Engineer: The target is a tetratricopeptide TPR_2 repeat protein from Nostocales, possibly just one domain: MIKYEQGDKETAIKQWQKAMKIDNKSAEPILALAVALYTKGEQQQAYQLAETALKLDKNFADTNFLKKNLWGDKIIADTQKLLSTPKMKTLLSQLR

The starting binder is a nanobody, numbered sequentially rather than by an antibody scheme: EVQLVESGGGLVQAGGSLRLSCVASGIGASLDTMAWYRQPPGNERDWVATIVGRTKVYADSVKGRFTVSRDNAKNTLYLQMNSLEPEDTATYYCWDIVKDIWGQGTLVTVSS

Structure prediction before any mutation:
């Protein structure tokens, strides 16, 4: 997460990719990738990845939960932008 | 440096199938976080499919018809395309999302 806060999104993606290999189905690196792709303009891809991540662990939609997992302010703000889109609001309303 | 080379494109009748390959080479090559994109003639690049670890996601327009997969022993990413339609006509690209590296593309033409 530190590299994302400094604007090095490609390095942050590499770190999340390594964590994903270890856990295979971890929601955290999948959501972080979705957020990075959303900021690069890959909206449909980001929506599908974010949906997958939140189906694995809905707690990552909660700002306080992200803070407890040491997500920095910039990536939390970008996550809020993604989750506030009409597409993601609809998907989130269907989780339960 | 990592390089990506697509192949398997060609002319196919509507309803047919093709399998595209994307071979990764070079030091540090990995297929863990990869995507397929396509660019129809005269149009913008469109996302097709993404594979991240064991997670696979697809654009709505190709769900149920296209399957992304990888063979790590061959350093090859695949796109299996079934039930092809003329609107699937495009140049297909693979993308290493982490390294931000694109292949040169392979042309798929679907005739009616």
């Amino acid at each position: 997460m530190i590299k994302y806060e400094q604007g090095d999104k490609e390095t942050a993606i590499k770190q999340w990719q390594k964590a994903m290999k270890i856990d295979n189905k971890s929601a955290e690196p999948i959501l972080a990738l979705a957020v990075a792709l959303y900021t690069k303009g890959e909206q449909q891809q980001a929506y599908q990845l974010a949906e997958t991540a939140l189906k694995l662990d809905k707690n990552f939609a909660d700002t306080n939960f992200l803070k407890k997992n040491l997500w920095g302010d910039k990536i939390i703000a970008d996550t809020q932008k993604l989750l506030s889109t009409p597409k993601m609001k609809t998907l989130l309303s269907q989780l339960r | 440096e990592v390089q990506l080379v697509e192949s398997g494109g060609g002319l196919v009748q509507a309803g047919g199938s093709l399998r595209l390959s994307c071979v990764a080479s070079g030091i540090g090559a990995s297929l863990d976080t990869m995507a397929w994109y396509r660019q129809p003639p005269g149009n913008e690049r469109d996302w097709v499919a993404t594979i991240v670890g064991r997670t696979k996601v697809y654009a709505d327009s190709v769900k149920g018809r296209f399957t992304v997969s990888r063979d790590n022993a061959k350093n090859t990413l695949y796109l299996q395309m079934n039930s092809l339609e003329p609107e699937d006509t495009a140049t297909y690209y693979c993308w290493d999302i982490v390294k931000d590296i694109w292949g040169q593309g392979t042309l798929v033409t679907v005739s009616s």

Where does it sit?

Analyst: On a mostly helical surface, where the target's Met20, Leu33, Leu37 and Leu49 offer hydrophobic packing and its Gln17, Glu42, Gln45 and Gln48 offer hydrogen bonds. All structures and binding outcomes here are computed, not measured.

Engineer: One mutant swaps threonine 55 to glutamate in CDR2 and aspartate 100 to glutamate in CDR3. Stronger or weaker than the start?

Analyst: Stronger, by prediction, so it becomes the incumbent, our best so far. Glu55 packs against the target's Ile30 and Thr52, which threonine only grazes. Asp100 sits near the target's like-charged Glu10, whereas the longer Glu100 forms a salt bridge with its Lys40. Binder Asp32 also pairs with target Lys21. Neither swap can claim the gain alone.

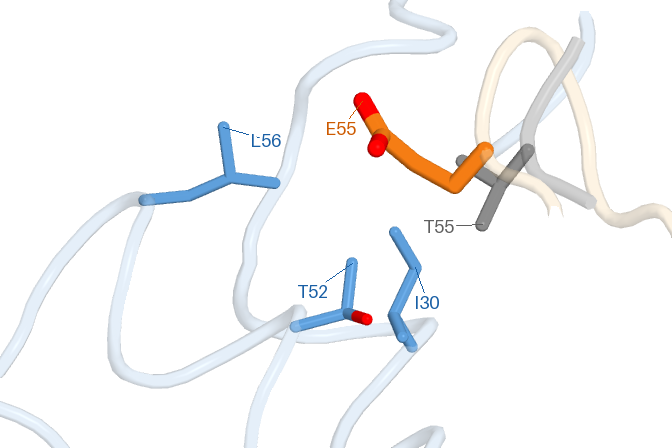
Threonine 55 to glutamate near Ile30, Thr52 and Leu56, with the old side chain gray, the new orange and target residues blue. Throughout, dashed lines are the polar contacts of just the one model drawn; only those that persist from model to model count as bonds in the text.

Engineer: Should I worry about valine 57 to glutamine in CDR2?

Analyst: Yes, binding is predicted to worsen sharply. Val57 rests against the target's Gln48 and Leu49, and the mutant has no reliable modelled placement. A longer, polar side chain probably suits that spot poorly.

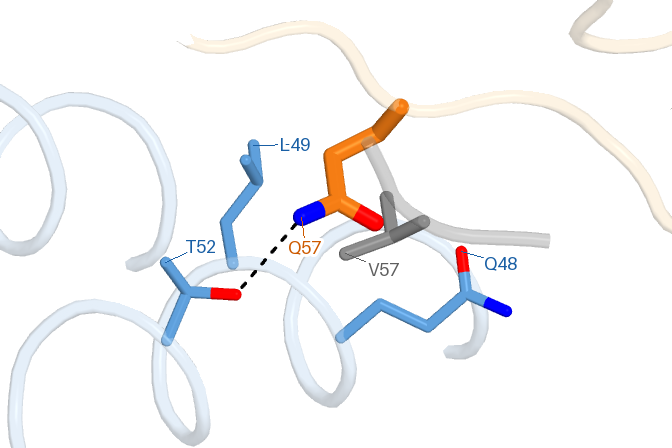
Valine 57 to glutamine, with the target's Gln48, Leu49 and Thr52.

Engineer: Is my colleague right that serine 30 to glutamine in CDR1 binds more poorly than the incumbent?

Analyst: No, predicted binding is comparable. Serine skims the target's Gln17 and Lys21, while glutamine hydrogen-bonds to Lys21, perhaps gaining little over bonding to water. The incumbent stays.

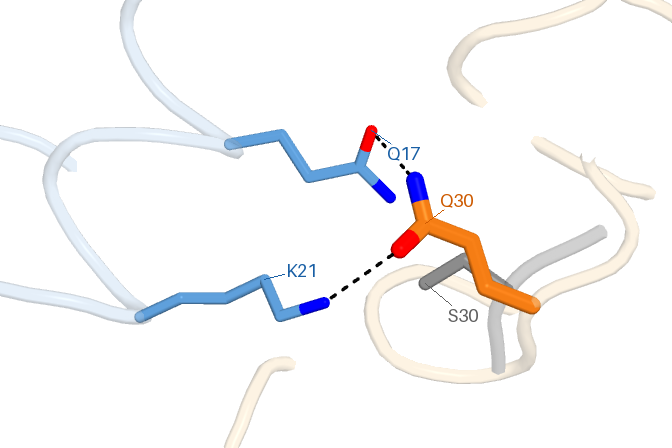
Serine 30 to glutamine, with the target's Gln17 and Lys21.

Engineer: Which describes serine 30 to asparagine with valine 98 to leucine in CDR3: stronger or weaker?

Analyst: Stronger in the prediction, and both swaps carry forward. The contacts don't explain it. Asn30 only brushes the target's Gln17, and Leu98 packs on its Ile13, where valine also reaches Lys14 and Gln17. Binder Asp32 loses target Lys21, and binder Thr33 loses its hydrogen bond to Gln17.

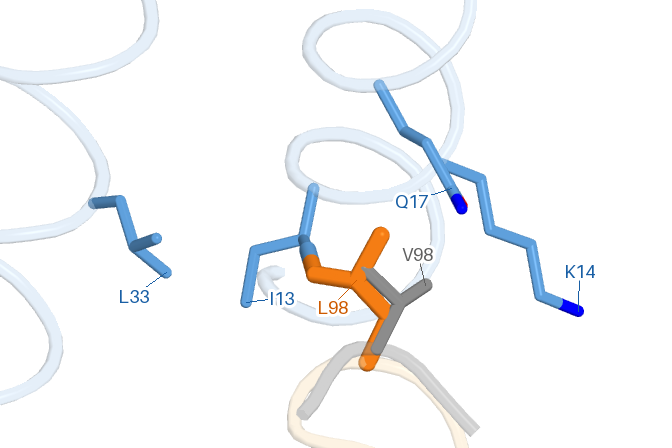
Valine 98 to leucine, with the target's Ile13, Lys14, Gln17 and Leu33.

Engineer: Might glutamate 55 to aspartate, with tryptophan 95 to aspartate in CDR3, wreck binding?

Analyst: Yes, predicted binding falls steeply, with no trustworthy pose. In the incumbent, Glu55 lies against the target's Ile30, Thr52 and Leu56, and Trp95 against its Leu37. Short, charged side chains may sit badly beside these mostly nonpolar residues, though either swap could be responsible.

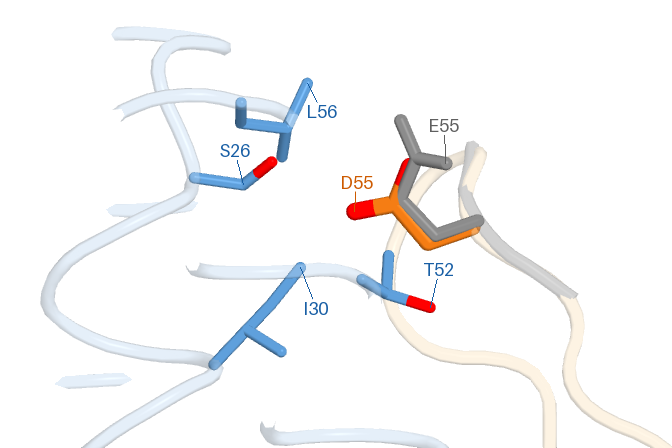
Glutamate 55 to aspartate, laid onto the earlier design's pose, with the target's Ser26, Ile30, Thr52 and Leu56.

Engineer: My colleague thinks leucine 98 to proline binds more poorly. True?

Analyst: Yes, the prediction agrees. Proline adds the target's Lys14 and Gln17 to the Ile13 contact, but binder Glu55 loses target Leu56, and binder Glu100 nears the target's negative Glu10. Proline's rigid backbone may reshape the loop.

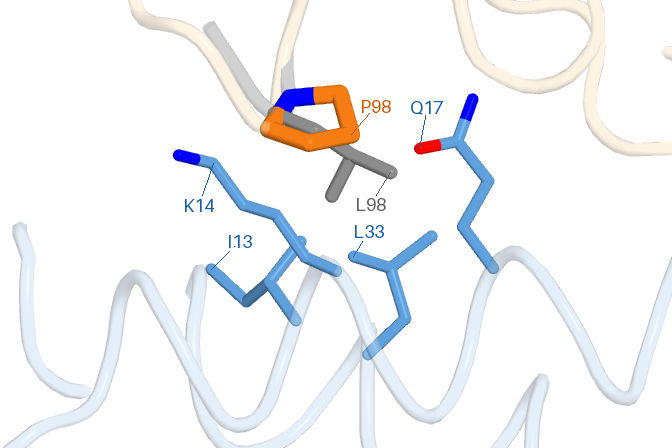
Leucine 98 to proline, with the target's Ile13, Lys14, Gln17 and Leu33.

Engineer: Is tyrosine 58 to tryptophan in CDR2 stronger or weaker?

Analyst: Neither; it is predicted to bind equivalently. Both rings hardly reach the target's Gln48, so extra bulk apparently has nothing to grip. Tyr58 stays.

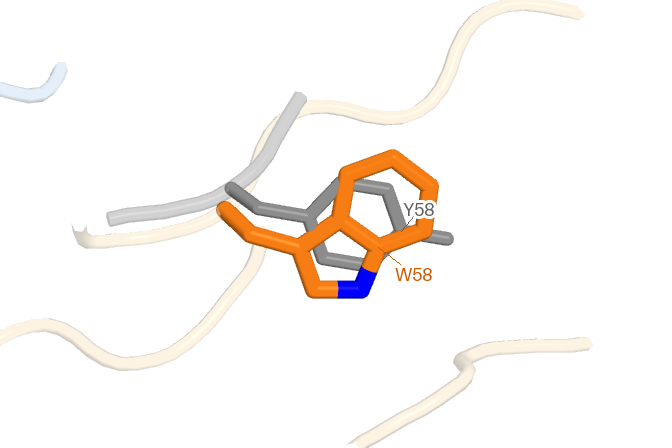
Tyrosine 58 to tryptophan, with no target residue close enough to draw.

Engineer: I'm worried about aspartate 32 to tryptophan in CDR1. Should I be?

Analyst: Yes, binding is predicted to weaken. The incumbent's Asp32 has no lasting target contact, while tryptophan lies against the target's Gln17, Met20 and Lys21. Added packing doesn't explain a loss, though the aspartate's charge may suit the nearby lysine.

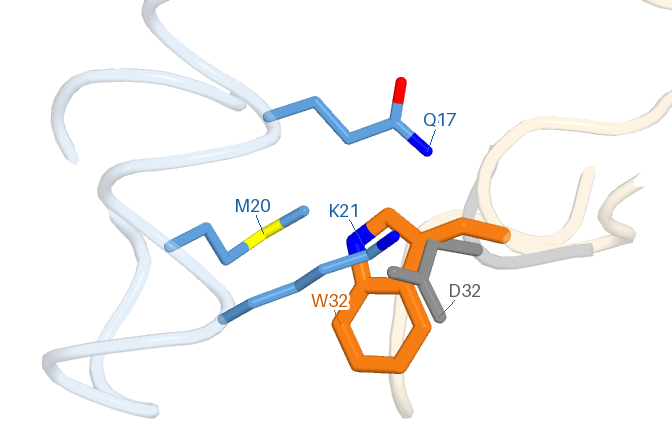
Aspartate 32 to tryptophan, with the target's Gln17, Met20 and Lys21.

Engineer: Does leucine 98 to histidine bind more poorly, as my colleague suspects?

Analyst: Yes, by prediction. Histidine trades the target's Ile13 for its Lys14 and Gln17, and binder Thr33 gains packing on Gln17. A polar ring is probably a poor substitute for leucine's hydrophobic contact.

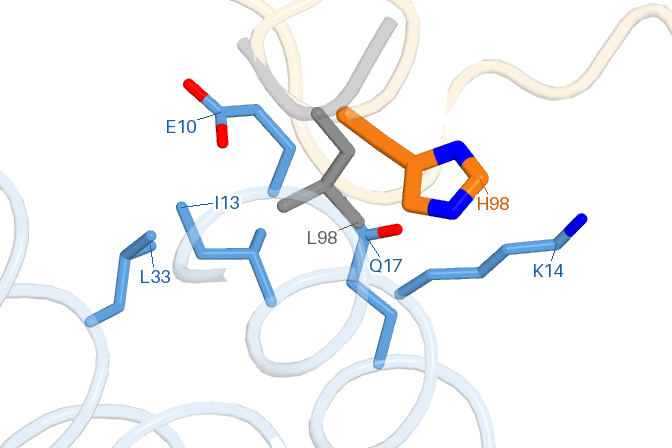
Leucine 98 to histidine, with the target's Glu10, Ile13, Lys14, Gln17 and Leu33.

Engineer: Stronger or weaker with isoleucine 97 to lysine and leucine 98 to isoleucine, both in CDR3?

Analyst: Far weaker in the prediction, with no dependable placement. The incumbent's Ile97 packs on the target's Leu33, and its Leu98 on Ile13. Burying lysine's charge against leucine is a plausible cause, but this mutant cannot separate the swaps.

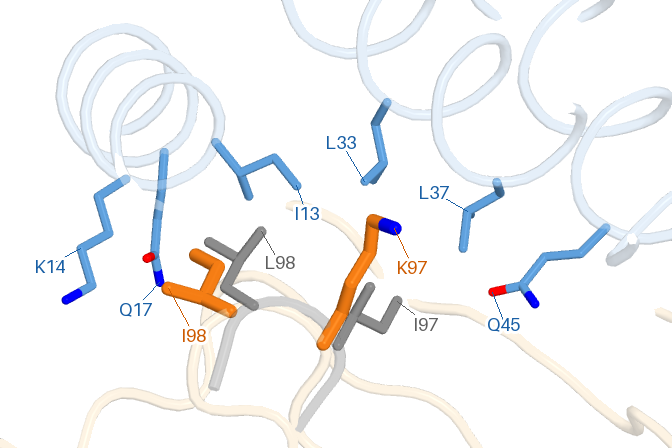
Isoleucine 97 to lysine and leucine 98 to isoleucine, laid onto the earlier design's pose, with the target's Ile13, Lys14, Gln17, Leu33, Leu37 and Gln45.

Engineer: Should I fear for binding with tryptophan 95 to glutamine?

Analyst: No, it is predicted to enhance binding, and becomes the incumbent. Tryptophan packs on the target's Leu37, while glutamine makes no persistent contact, so the contacts leave the gain unexplained. Losing the ring alone therefore seems unlikely to explain the double aspartate result.

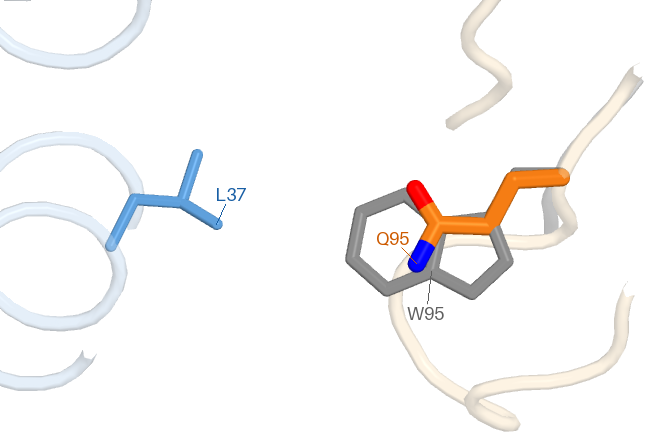
Tryptophan 95 to glutamine, with the target's Leu37.

Engineer: My colleague expects poorer binding from glycine 53 to valine in CDR2. Do you?

Analyst: Yes, predicted binding drops. Glycine scarcely meets the target's Met20, and valine packs against it. The loop may need glycine's small size or backbone freedom more than that contact.

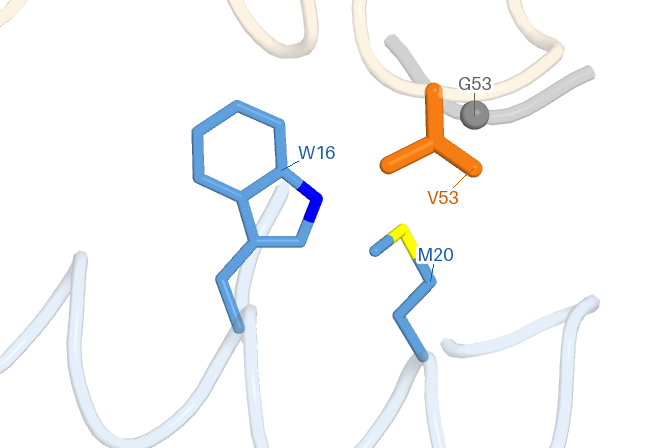
Glycine 53 to valine, with the target's Trp16 and Met20.

Engineer: Is valine 57 to tyrosine with tyrosine 58 to asparagine stronger or weaker?

Analyst: Much weaker, as modelled. Tyr57 keeps the target's Gln48 and Leu49, and adds packing and a hydrogen bond to its Thr52. Binder Asn58 and Asp60 gain backbone hydrogen bonds to target Gln48 and Gln44, respectively. But binder Thr50 loses target Leu49, and binder Glu55 loses target Ile30 and Leu56. The pair may displace CDR2, sacrificing more valuable hydrophobic packing.

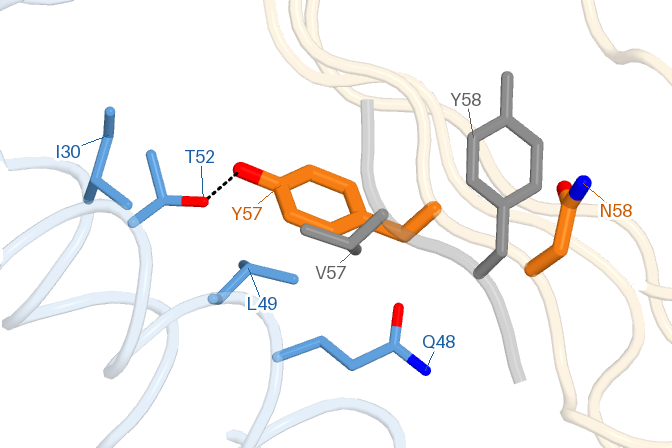
Valine 57 to tyrosine and tyrosine 58 to asparagine, with the target's Ile30, Gln48, Leu49 and Thr52.

Engineer: Is glutamate 55 to isoleucine cause for worry?

Analyst: Yes, binding is expected to decline. Isoleucine retains the target's Ile30 and Thr52 but misses its Leu56. Reach may matter more than hydrophobicity here, which fits threonine and aspartate being shorter too.

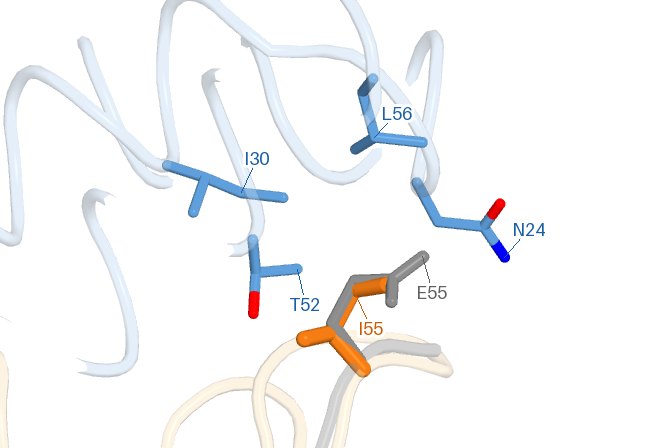
Glutamate 55 to isoleucine, with the target's Asn24, Ile30, Thr52 and Leu56.

Engineer: Is my colleague right that arginine 54 to asparagine in CDR2, with leucine 98 to aspartate, binds more poorly?

Analyst: Yes, far more poorly by prediction. Arg54 packs on the target's Asn24, which asparagine only grazes, and binder Glu55 loses target Leu56. Asp98 meets the target's Ile13, Lys14 and Gln17, as leucine does in this incumbent, but brings charge beside Ile13. Either swap could contribute.

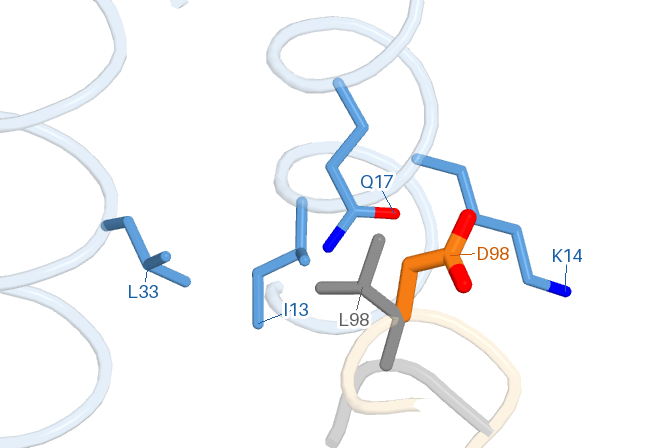
Leucine 98 to aspartate, with the target's Ile13, Lys14, Gln17 and Leu33.

Engineer: And leucine 98 to isoleucine alone: stronger or weaker?

Analyst: Neither; predicted binding is about equal, so Leu98 stays. Both side chains pack on the target's Ile13, Lys14 and Gln17. That points to Lys97 as the trouble in the earlier pair, although that mutant still has Trp95.

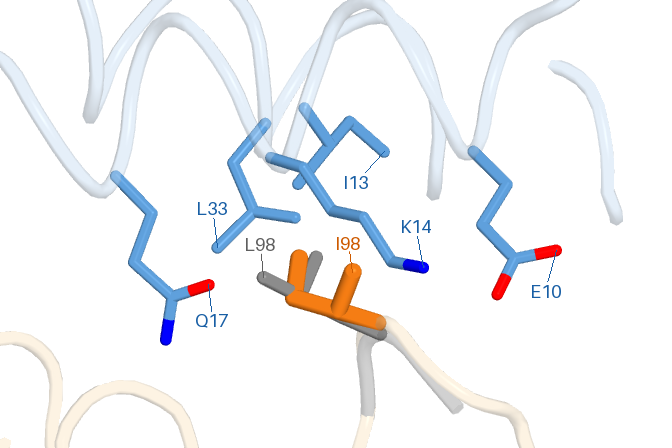
Leucine 98 to isoleucine, with the target's Glu10, Ile13, Lys14, Gln17 and Leu33.

Engineer: Which design is best overall?

Analyst: The one carrying Asn30, Glu55, Gln95, Leu98 and Glu100. It has a confidently modelled interface and is predicted to bind far better than the start: EVQLVESGGGLVQAGGSLRLSCVASGIGANLDTMAWYRQPPGNERDWVATIVGREKVYADSVKGRFTVSRDNAKNTLYLQMNSLEPEDTATYYCQDILKEIWGQGTLVTVSS

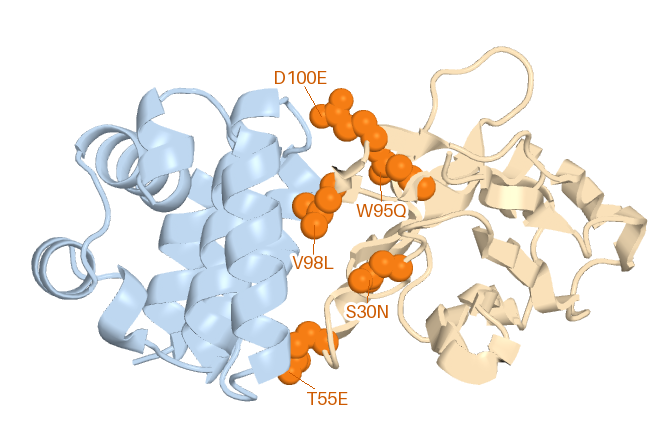
The final complex, with the target pale blue, the binder pale orange and side chains differing from the start as orange spheres.

Engineer: What does this target want from a binder?

Analyst: The predictions favor a CDR2 with long Glu55 across the target's Ile30, Thr52 and Leu56, compact Val57 on its Gln48 and Leu49, and glycine at 53. In CDR3 they favor leucine or isoleucine at 98 against target Ile13, glutamine over tryptophan at 95, and probably a nonpolar 97 and Glu100 paired with target Lys40.

Other modelled contacts go untested individually. Binder Asn30 and Thr33 hydrogen-bond to target Gln17, Val52 covers target Met20 and Leu33, and Arg54 meets target Asn24. The binder's Tyr37, Trp47, Thr50 and Lys63 hold the target's stretch from Glu42 to Leu49.

The predictions disfavor bulk at binder positions 32 and 53, shorter side chains at 55, larger polar ones at 57, proline or histidine at 98, and probably charge at 97 or 98. Extra contacts alone are a poor guide, since several mutants add them and still lose predicted binding.